Researcher: The target is a SUKH-4 immunity protein from Actinomycetes, and the binder is a minibinder. The site is chemically mixed: greasy strand residues such as F17, I47 and L49 lie among charged ones such as R13, E18, D23 and R46, with polar loops alongside. A binder has to cover the grease, match the charges and satisfy exposed backbone. What do we start from?

Target sequence: MAEWAGRLKPSPRAAAFEIFGRDGVVFIDPETDAPALRSVTEDGERIFLASPQRLPTTSPLVELILDEPIWVRTADGTLYPAPQDAQYGLSWGYAGTGPGCLAELIDRLLDDITAPGADLSQSPPEPLVQLTALKLPHGTVLTRAQLEAARAGSWLPDVADAEDGQI

Starting binder sequence: SFEEPFKIAEKVLEEVLKTGEAVTVTIPESMVPDVAKMLEDKEIAKELFRRLRKVQKKNGKKLGLVVTLDGRNLTIYKGIEVSKKR

Here is the predicted structure of the unmutated complex.
């Protein structure tokens, strides 16, 4: 989040954001040309960001970062919000639709960084479903090599190690 | 009247709902002041989103939406909210 937020530029664009009805300074992400709004409330900070259907890059995936939102880092070093379908969100740590979509997305992005967000139209490899069902802590970084090993069924992260917050 | 700006936004949203991709249309220069006001005036923007919510309901969708105007370019994005507490 901090890295992505640090690259945002103020924008003079007229903008309206659904749900918040909030006045705020519109920011632009220069890597995606997509808007973001930051709103400070008494409860904390809320950020609304455009959720891409596809990543605007041909640089291959090198890391997946399990956070809110989920991030993808490409080989050129750029960080993107993970591509997400219009209907289904991404999550992990249980058996269900969200982790299933994440498993499908991982499978897609390992082979094609421009693939659309997962819509449950394809069955993900069972080893990836096992990966995304694990209760990995927020901030967990999974490298391309780890994701490929997990897809092959040859590796899964140790949840006990992830609890240390030092992975 | 803001009927024409609203109808343009509704048509753009229908395209967004088909693919999930952001969709941009170029509006006539003469419409720029009205479209800008549609996004900047709180009461007019509330009516915009009421109309856009109806379009979403007809299509079985429930997206977070952002509508922007950059020069003559009107764009609708799907998006997500992220909360940072404390």
């Amino acid at each position: 989040m901090a890295e992505w937020a640090g690259r945002l530029k103020p924008s003079p664009r007229a903008a309206a954001f659904e749900i918040f009805g909030r006045d705020g300074v519109v920011f632009i992400d220069p890597e995606t040309d997509a808007p973001a709004l930051r709103s400070v409330t008494e409860d904390g900070e809320r950020i609304f960001l455009a959720s891409p259907q596809r990543l605007p890059t041909t640089s291959p995936l090198v890391e997946l970062i399990l956070d809110e939102p989920i991030w993808v880092r490409t080989a050129d070093g750029t960080l993107y919000p993970a591509p997400q379908d219009a209907q289904y969100g991404l999550s992990w740590g249980y058996a269900g639709t969200g982790p299933g979509c994440l498993a499908e997305l991982i499978d897609r992005l390992l082979d094609d960084i421009t693939a659309p967000g997962a819509d449950l139209s394809q069955s993900p490899p069972e080893p990836l479903v096992q990966l995304t069902a694990l209760k990995l802590p927020h901030g967990t970084v999974l490298t391309r090599a780890q994701l490929e090993a997990a897809r092959a069924g040859s590796w899964l992260p140790d949840v006990a190690d992830a609890e240390d917050g030092q992975i | 009247s803001f009927e024409e700006p609203f109808k343009i936004a509704e048509k753009v949203l229908e395209e967004v709902l088909k693919t999930g991709e952001a969709v941009t249309v170029t509006i006539p220069e003469s419409m720029v002041p009205d479209v800008a006001k549609m996004l900047e005036d709180k009461e007019i923007a509330k009516e915009l989103f009421r109309r856009l919510r109806k379009v979403q309901k007809k299509n079985g969708k429930k997206l977070g939406l952002v509508v922007t105007l950059d020069g003559r370019n009107l764009t609708i994005y799907k998006g997500i909210e992220v909360s940072k507490k404390r």

Modeller: Everything said here about binding is inferred by computation; none of it has been observed in an experiment. In the starting model, binder strands 2 and 3 pair with target strands through backbone hydrogen bonds, while helices 2 and 3 and several loops add side-chain contacts. This starting binder is the first current lead.

Researcher: Take binder E81, on strand 3. What does the replacement E81M do?

Modeller: It comes out level with the current lead in the prediction, so the lead stays. E81 packs against target F20 and forms a salt bridge with R46. M81 gives up that charge pairing but touches I19, F20, R46 and F48. A plausible reading is that the added greasy contact offsets the lost salt bridge.

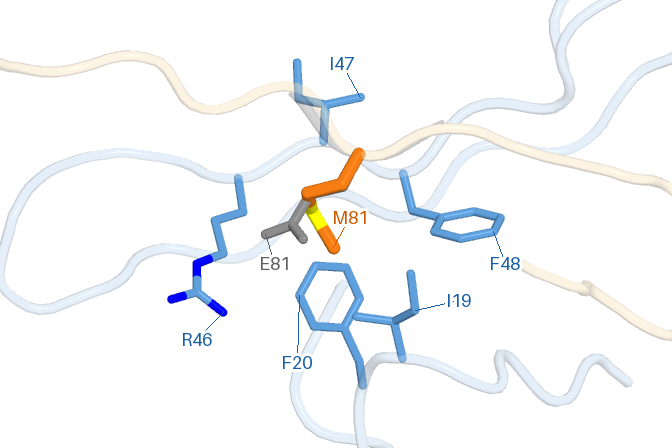
Close-up of E81M, with the old side chain in gray, the new one in orange and target residues I19, F20, R46, I47 and F48 in blue. Each close-up shows one of several predicted models, with close polar atoms joined by dashes; the text counts only contacts that most of the models share.

Researcher: Next is L63, in the loop just before strand 2. What about L63A?

Modeller: This variant is predicted to bind worse, and the lead is kept. L63 packs on target A86, and the much smaller A63 hardly reaches it. Nearby, binder K78 exchanges some of its loop contacts for others. The likely cause is the lost greasy bulk.

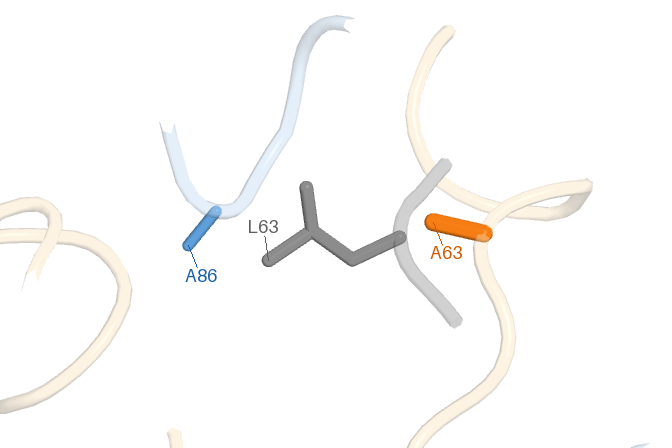
Close-up of L63A, with the old binder laid onto the new pose and target residue A86 shown.

Researcher: V66 sits on strand 2. How does V66I fare?

Modeller: It is predicted to boost binding, and V66I becomes the current lead. V66 already packs on target F17, P35 and F48. I66 keeps all three and extends to L49 and A50. The inference is simple: a slightly larger greasy side chain covers more of a greasy patch.

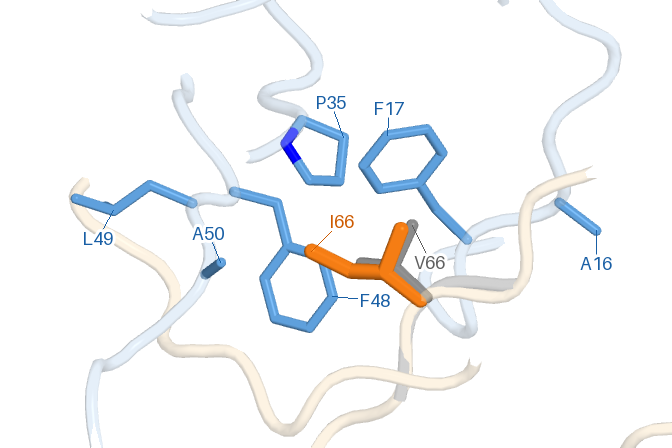
Close-up of V66I, with target residues A16, F17, P35, F48, L49 and A50 shown.

Researcher: From that lead, consider V16 on helix 1. What does V16M do?

Modeller: It is expected to reduce affinity, so the V66I lead stands. V16 has no lasting contact with the target, whereas M16 packs on A86. Elsewhere, L17 and G20 gain backbone hydrogen bonds to Q87 and A86, but the K78 side chain loses its bonds to the backbone of S51 and P52. Perhaps the longer side chain crowds this edge; the gained contacts clearly don't predict the result.

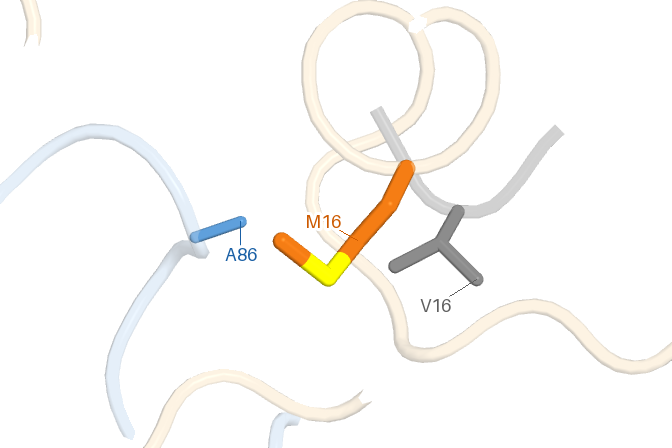
Close-up of V16M, with target residue A86 shown.

Researcher: K85 is in the binder's C-terminal loop. Does K85R change anything?

Modeller: No real change is predicted, and the lead holds. Both side chains only graze target D43. They also carry the same positive charge, which probably explains why the swap matters so little.

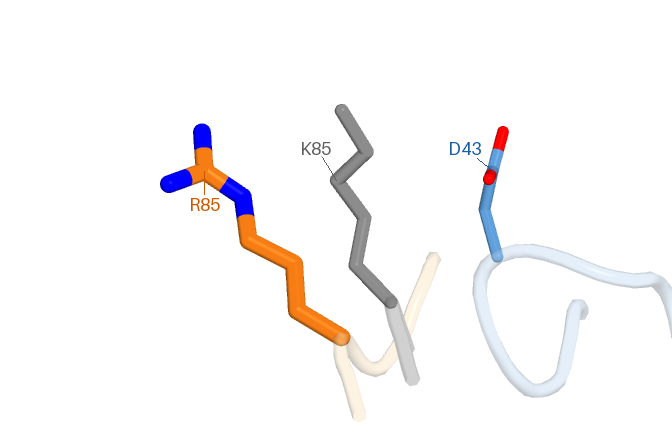
Close-up of K85R, with target residue D43 shown.

Researcher: On helix 2, what happens with E40L, which trades an acid for a greasy residue?

Modeller: The prediction puts it on a par with the current lead, which is retained. E40 and L40 both pack on target A14. With such a small neighbour, and no salt bridge modelled for E40, the change of polarity seems to count for little.

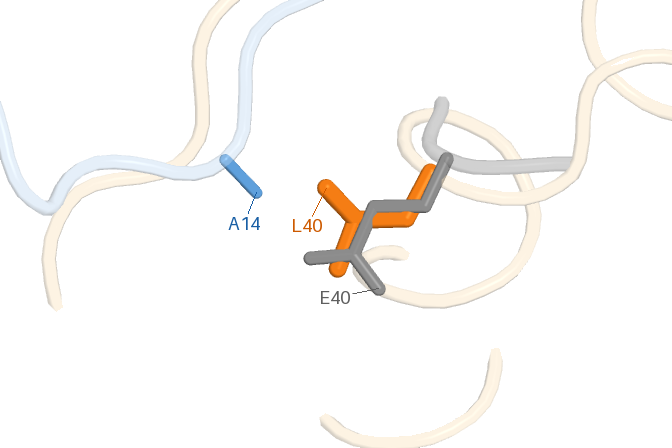
Close-up of E40L, with target residue A14 shown.

Researcher: And L65I, on strand 2?

Modeller: Predicted binding is about the same, so the lead is unchanged. Residue 65 works through its backbone, which pairs with the backbone of target E18 in both versions; with I65 it also bonds to the E18 side chain. E21 loses its packing on R54. The two side chains are similarly greasy, which fits the level result.

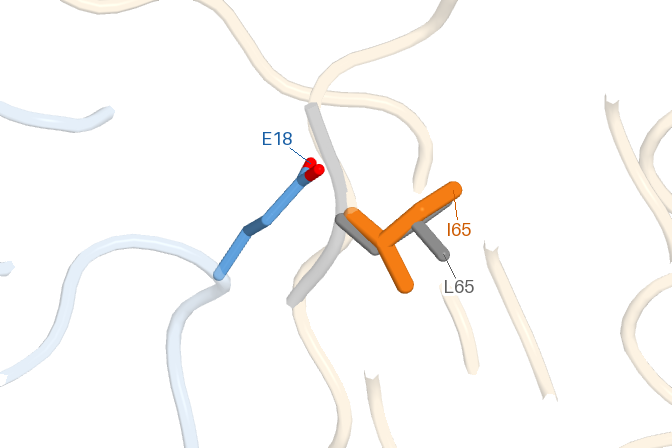
Close-up of L65I, with target residue E18 shown.

Researcher: F49 is on helix 3. Does F49M matter, given that it removes an aromatic ring?

Modeller: It is predicted to bind about as well as the lead, which remains in place. F49 packs on target A16, F17 and E18, and M49 covers the same three. Apparently a long, flexible greasy side chain can stand in for the ring here.

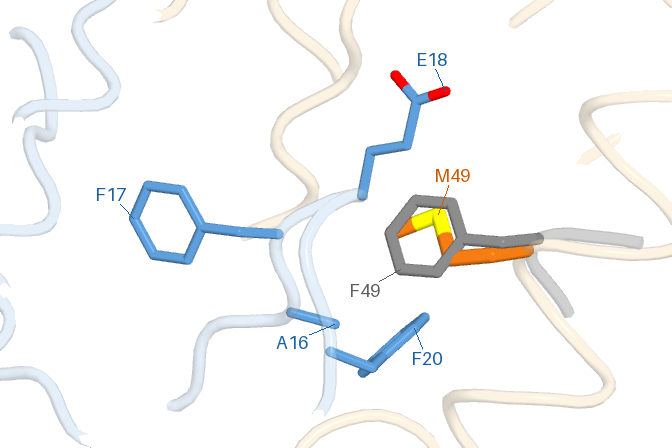
Close-up of F49M, with target residues A16, F17, E18 and F20 shown.

Researcher: In the loop after helix 1, E21G removes a whole side chain. What is the result?

Modeller: Again no clear difference in the prediction, and the lead stays. E21 packs on Q53 and R54 and forms a salt bridge with R54; G21 loses the bridge and nearly all the packing. The K78 side chain also loses its bonds to the backbone of S51, P52 and Q84. In return, L17 and T19 gain backbone hydrogen bonds to Q87 and Q53. Those gains may compensate, but the contacts alone don't settle it.

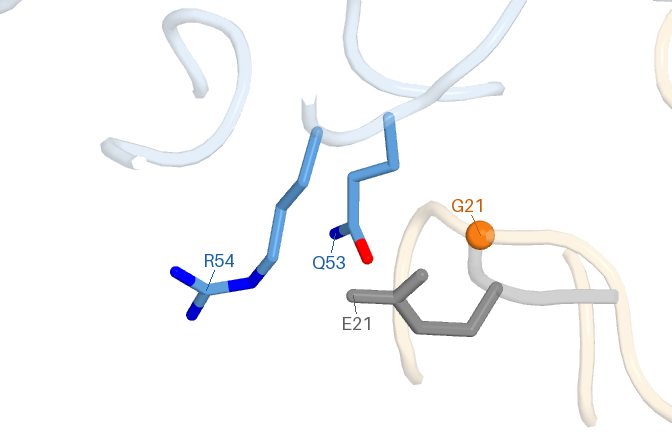
Close-up of E21G, with target residues Q53 and R54 shown.

Researcher: Back to helix 2. E40D keeps the charge but shortens the side chain. How does it compare?

Modeller: It is neither ahead nor behind in the prediction, so nothing is carried forward. E40 packs on target A14, while the shorter D40 has no lasting contact, and E21 loses its packing on R54. Together with E40L, this suggests that the A14 contact contributes little.

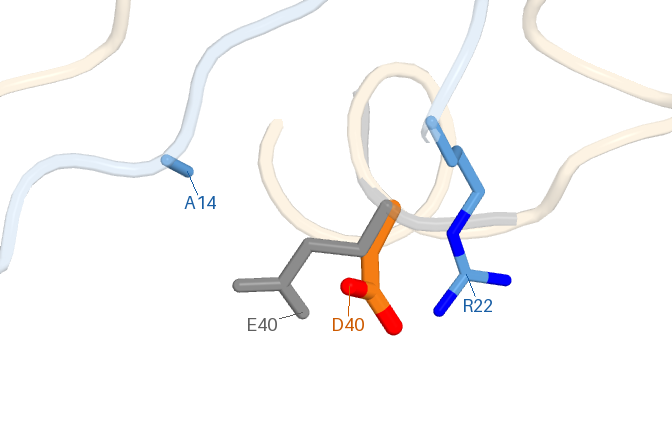
Close-up of E40D, with target residues A14 and R22 shown.

Researcher: K84 is in the C-terminal loop. What does K84Q do by removing its charge?

Modeller: Predicted affinity stays where it was, and so does the lead. The backbone pairing with target E45 survives, and Q84 adds packing on M1. Since the backbone bond is the shared feature, the side chain's charge is probably not important.

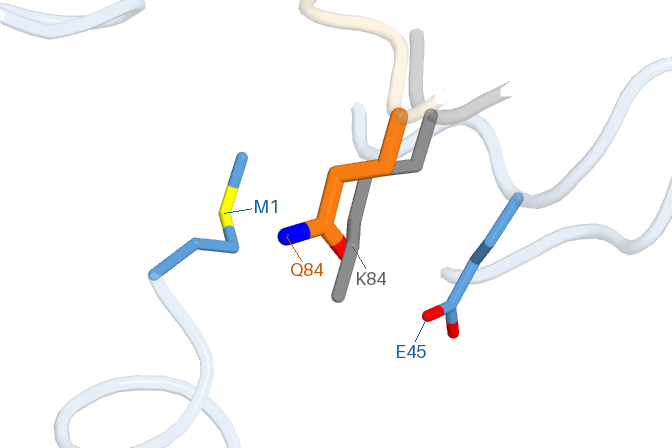
Close-up of K84Q, with target residues M1 and E45 shown.

Researcher: K78 is on strand 3, facing the target's loops. What about K78A?

Modeller: This one falls far behind in the prediction, and the lead is kept. The K78 side chain bonds to the backbone of S51, P52 and Q84 and packs on S51, Q53 and A86. A78 keeps only the backbone pairing with S51 and the packing on A86. The likely loss is the long, charged side chain that reaches into these loops.

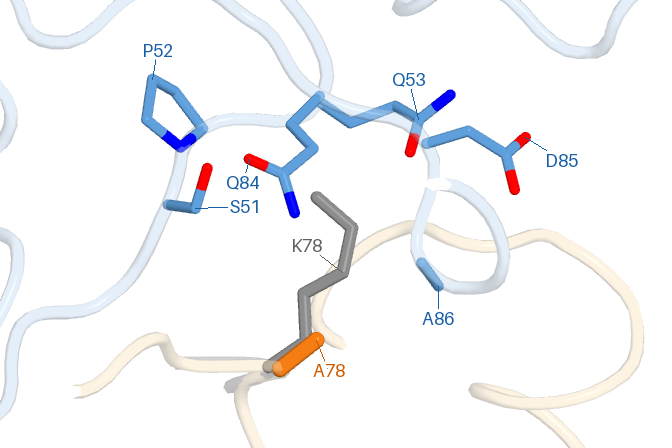
Close-up of K78A, with target residues S51, P52, Q53, Q84, D85 and A86 shown.

Researcher: Would a polar side chain serve at that position, as in K78T?

Modeller: It too is predicted to diminish binding by a large margin, leaving the lead as it was. T78 retains the same two contacts as A78, and none of lysine's side-chain hydrogen bonds. Threonine is polar but short and uncharged, so polarity alone seems not to be enough.

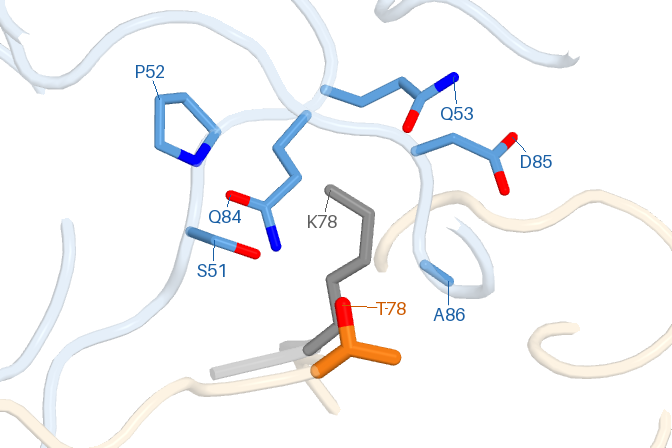
Close-up of K78T, with target residues S51, P52, Q53, Q84, D85 and A86 shown.

Researcher: L63 again, this time with a ring that can hydrogen-bond: L63H?

Modeller: The variant is predicted to bind worse, and the lead doesn't change. On paper H63 gains: it still packs on target A86, adds Q87 and bonds to the backbone of A86. However, K78 loses its side-chain bonds to the backbone of S51 and P52. Alongside L63A, this hints that the spot prefers a bulky, purely greasy side chain.

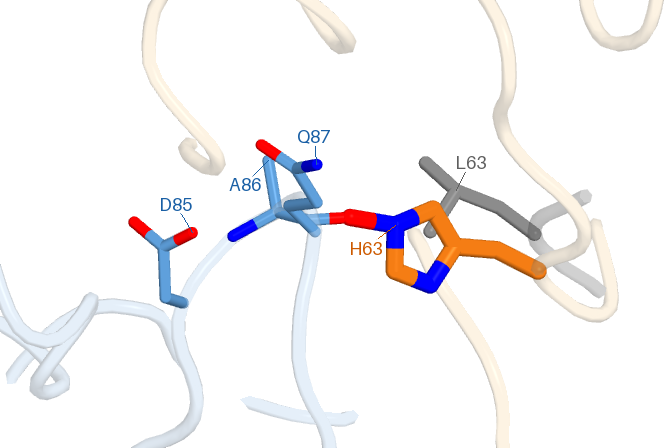
Close-up of L63H, with target residues D85, A86 and Q87 shown.

Researcher: V82 follows strand 3. What does trimming it with V82A do?

Modeller: It comes out ahead in the prediction, so the current lead now carries V66I and V82A. V82 packs on target E68 and P69, and A82 gives up both while keeping its backbone pairing with I47. E21 also loses its packing on R54. The listed contacts don't explain the gain; they show only that the valine's packing is not needed.

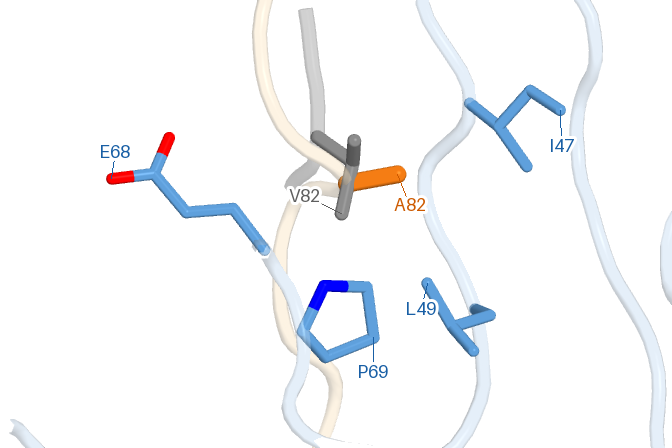
Close-up of V82A, with target residues I47, L49, E68 and P69 shown.

Researcher: Next door, how does S83V do on this new lead?

Modeller: It is predicted to bind about equally well, and the lead holds. S83 pairs with target E68 through the backbone and also packs on it. V83 keeps the pairing but not the packing, and K78 loses a hydrogen bond to Q53. The preserved backbone bond may be what matters most here.

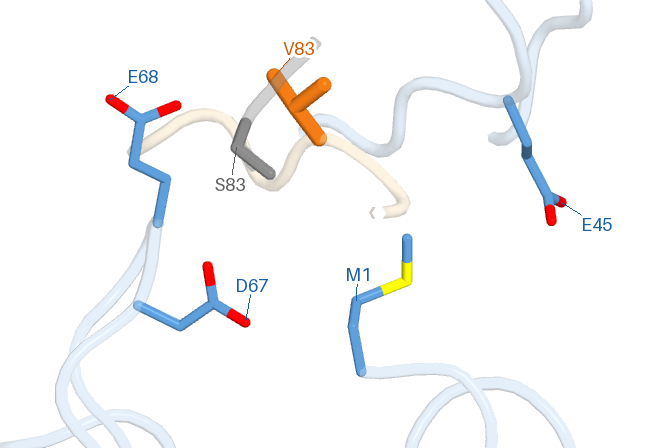
Close-up of S83V, with target residues M1, E45, D67 and E68 shown.

Researcher: G64 precedes strand 2. What does G64E do there?

Modeller: The prediction shows no meaningful shift, and the lead is retained. G64 only brushes E18 and F48, while E64 packs on I19. E21 regains its packing on R54, but K78 loses its bond to Q53. An acid beside a greasy isoleucine is a weak match, which may be why the new contact brings no benefit.

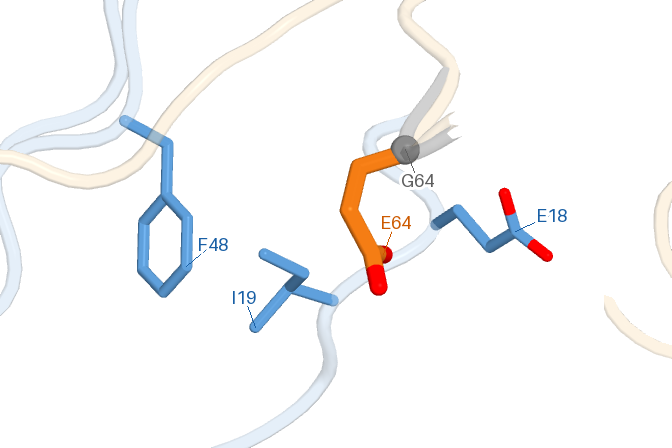
Close-up of G64E, with target residues E18, I19 and F48 shown.

Researcher: And L69F, on strand 2?

Modeller: It ties with the current lead in the prediction, so it is not adopted. Both residues pair with target A14 through the backbone. Around F69, Y77 gains a hydrogen bond to R13 and E81 packs on F48, while E40 loses A14 and D70 loses its salt bridge with R13. These gains and losses may simply balance.

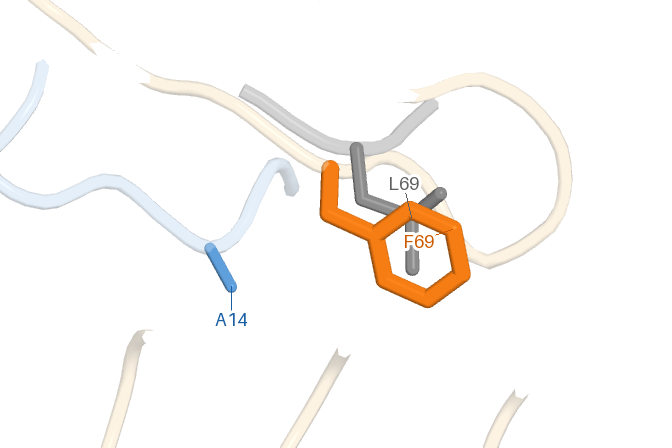
Close-up of L69F, with target residue A14 shown.

Researcher: Which design stands at the end?

Modeller: The one carrying V66I and V82A, which is predicted to bind far better than the starting binder.

Final binder sequence: SFEEPFKIAEKVLEEVLKTGEAVTVTIPESMVPDVAKMLEDKEIAKELFRRLRKVQKKNGKKLGLIVTLDGRNLTIYKGIEASKKR

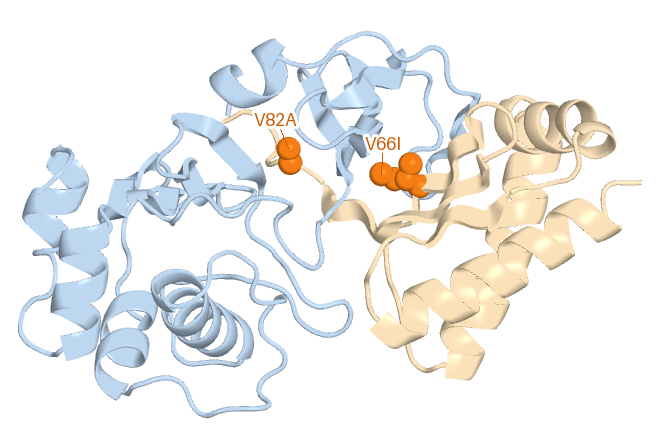
The whole final complex, with the target in pale blue, the binder in pale orange and the side chains that differ from the start as orange spheres.

Researcher: So what does this target want from a binder?

Modeller: The predictions favor a strand-paired binder with a few demanding side chains. Position 78 matters most: it needs a long, positively charged lysine among the loops around S51, Q53, Q84 and A86, and short replacements should be avoided. Even so, E21G loses several of the modelled lysine bonds and stays level, so no single bond should be over-read.

Position 66 favors isoleucine over valine, against F17, P35, F48, L49 and A50. Position 63 favors leucine near A86; both a small and a polar, ring-bearing replacement are predicted to be worse. Position 82 favors alanine over valine, for reasons the contacts leave open, and methionine is best avoided at position 16.

Other positions look forgiving for the replacements tried: 21, 40, 49, 64, 65, 69, 81, 83, 84 and 85. At several of them the backbone pairing persists whatever the side chain. The salt bridges from K42 to D23 and from R53 to E18 remain in the final model, but no variant tests them, so their worth is still open. The broader lesson is that a new contact is not automatically a gain: V16M and L63H both add some and are still predicted to bind worse.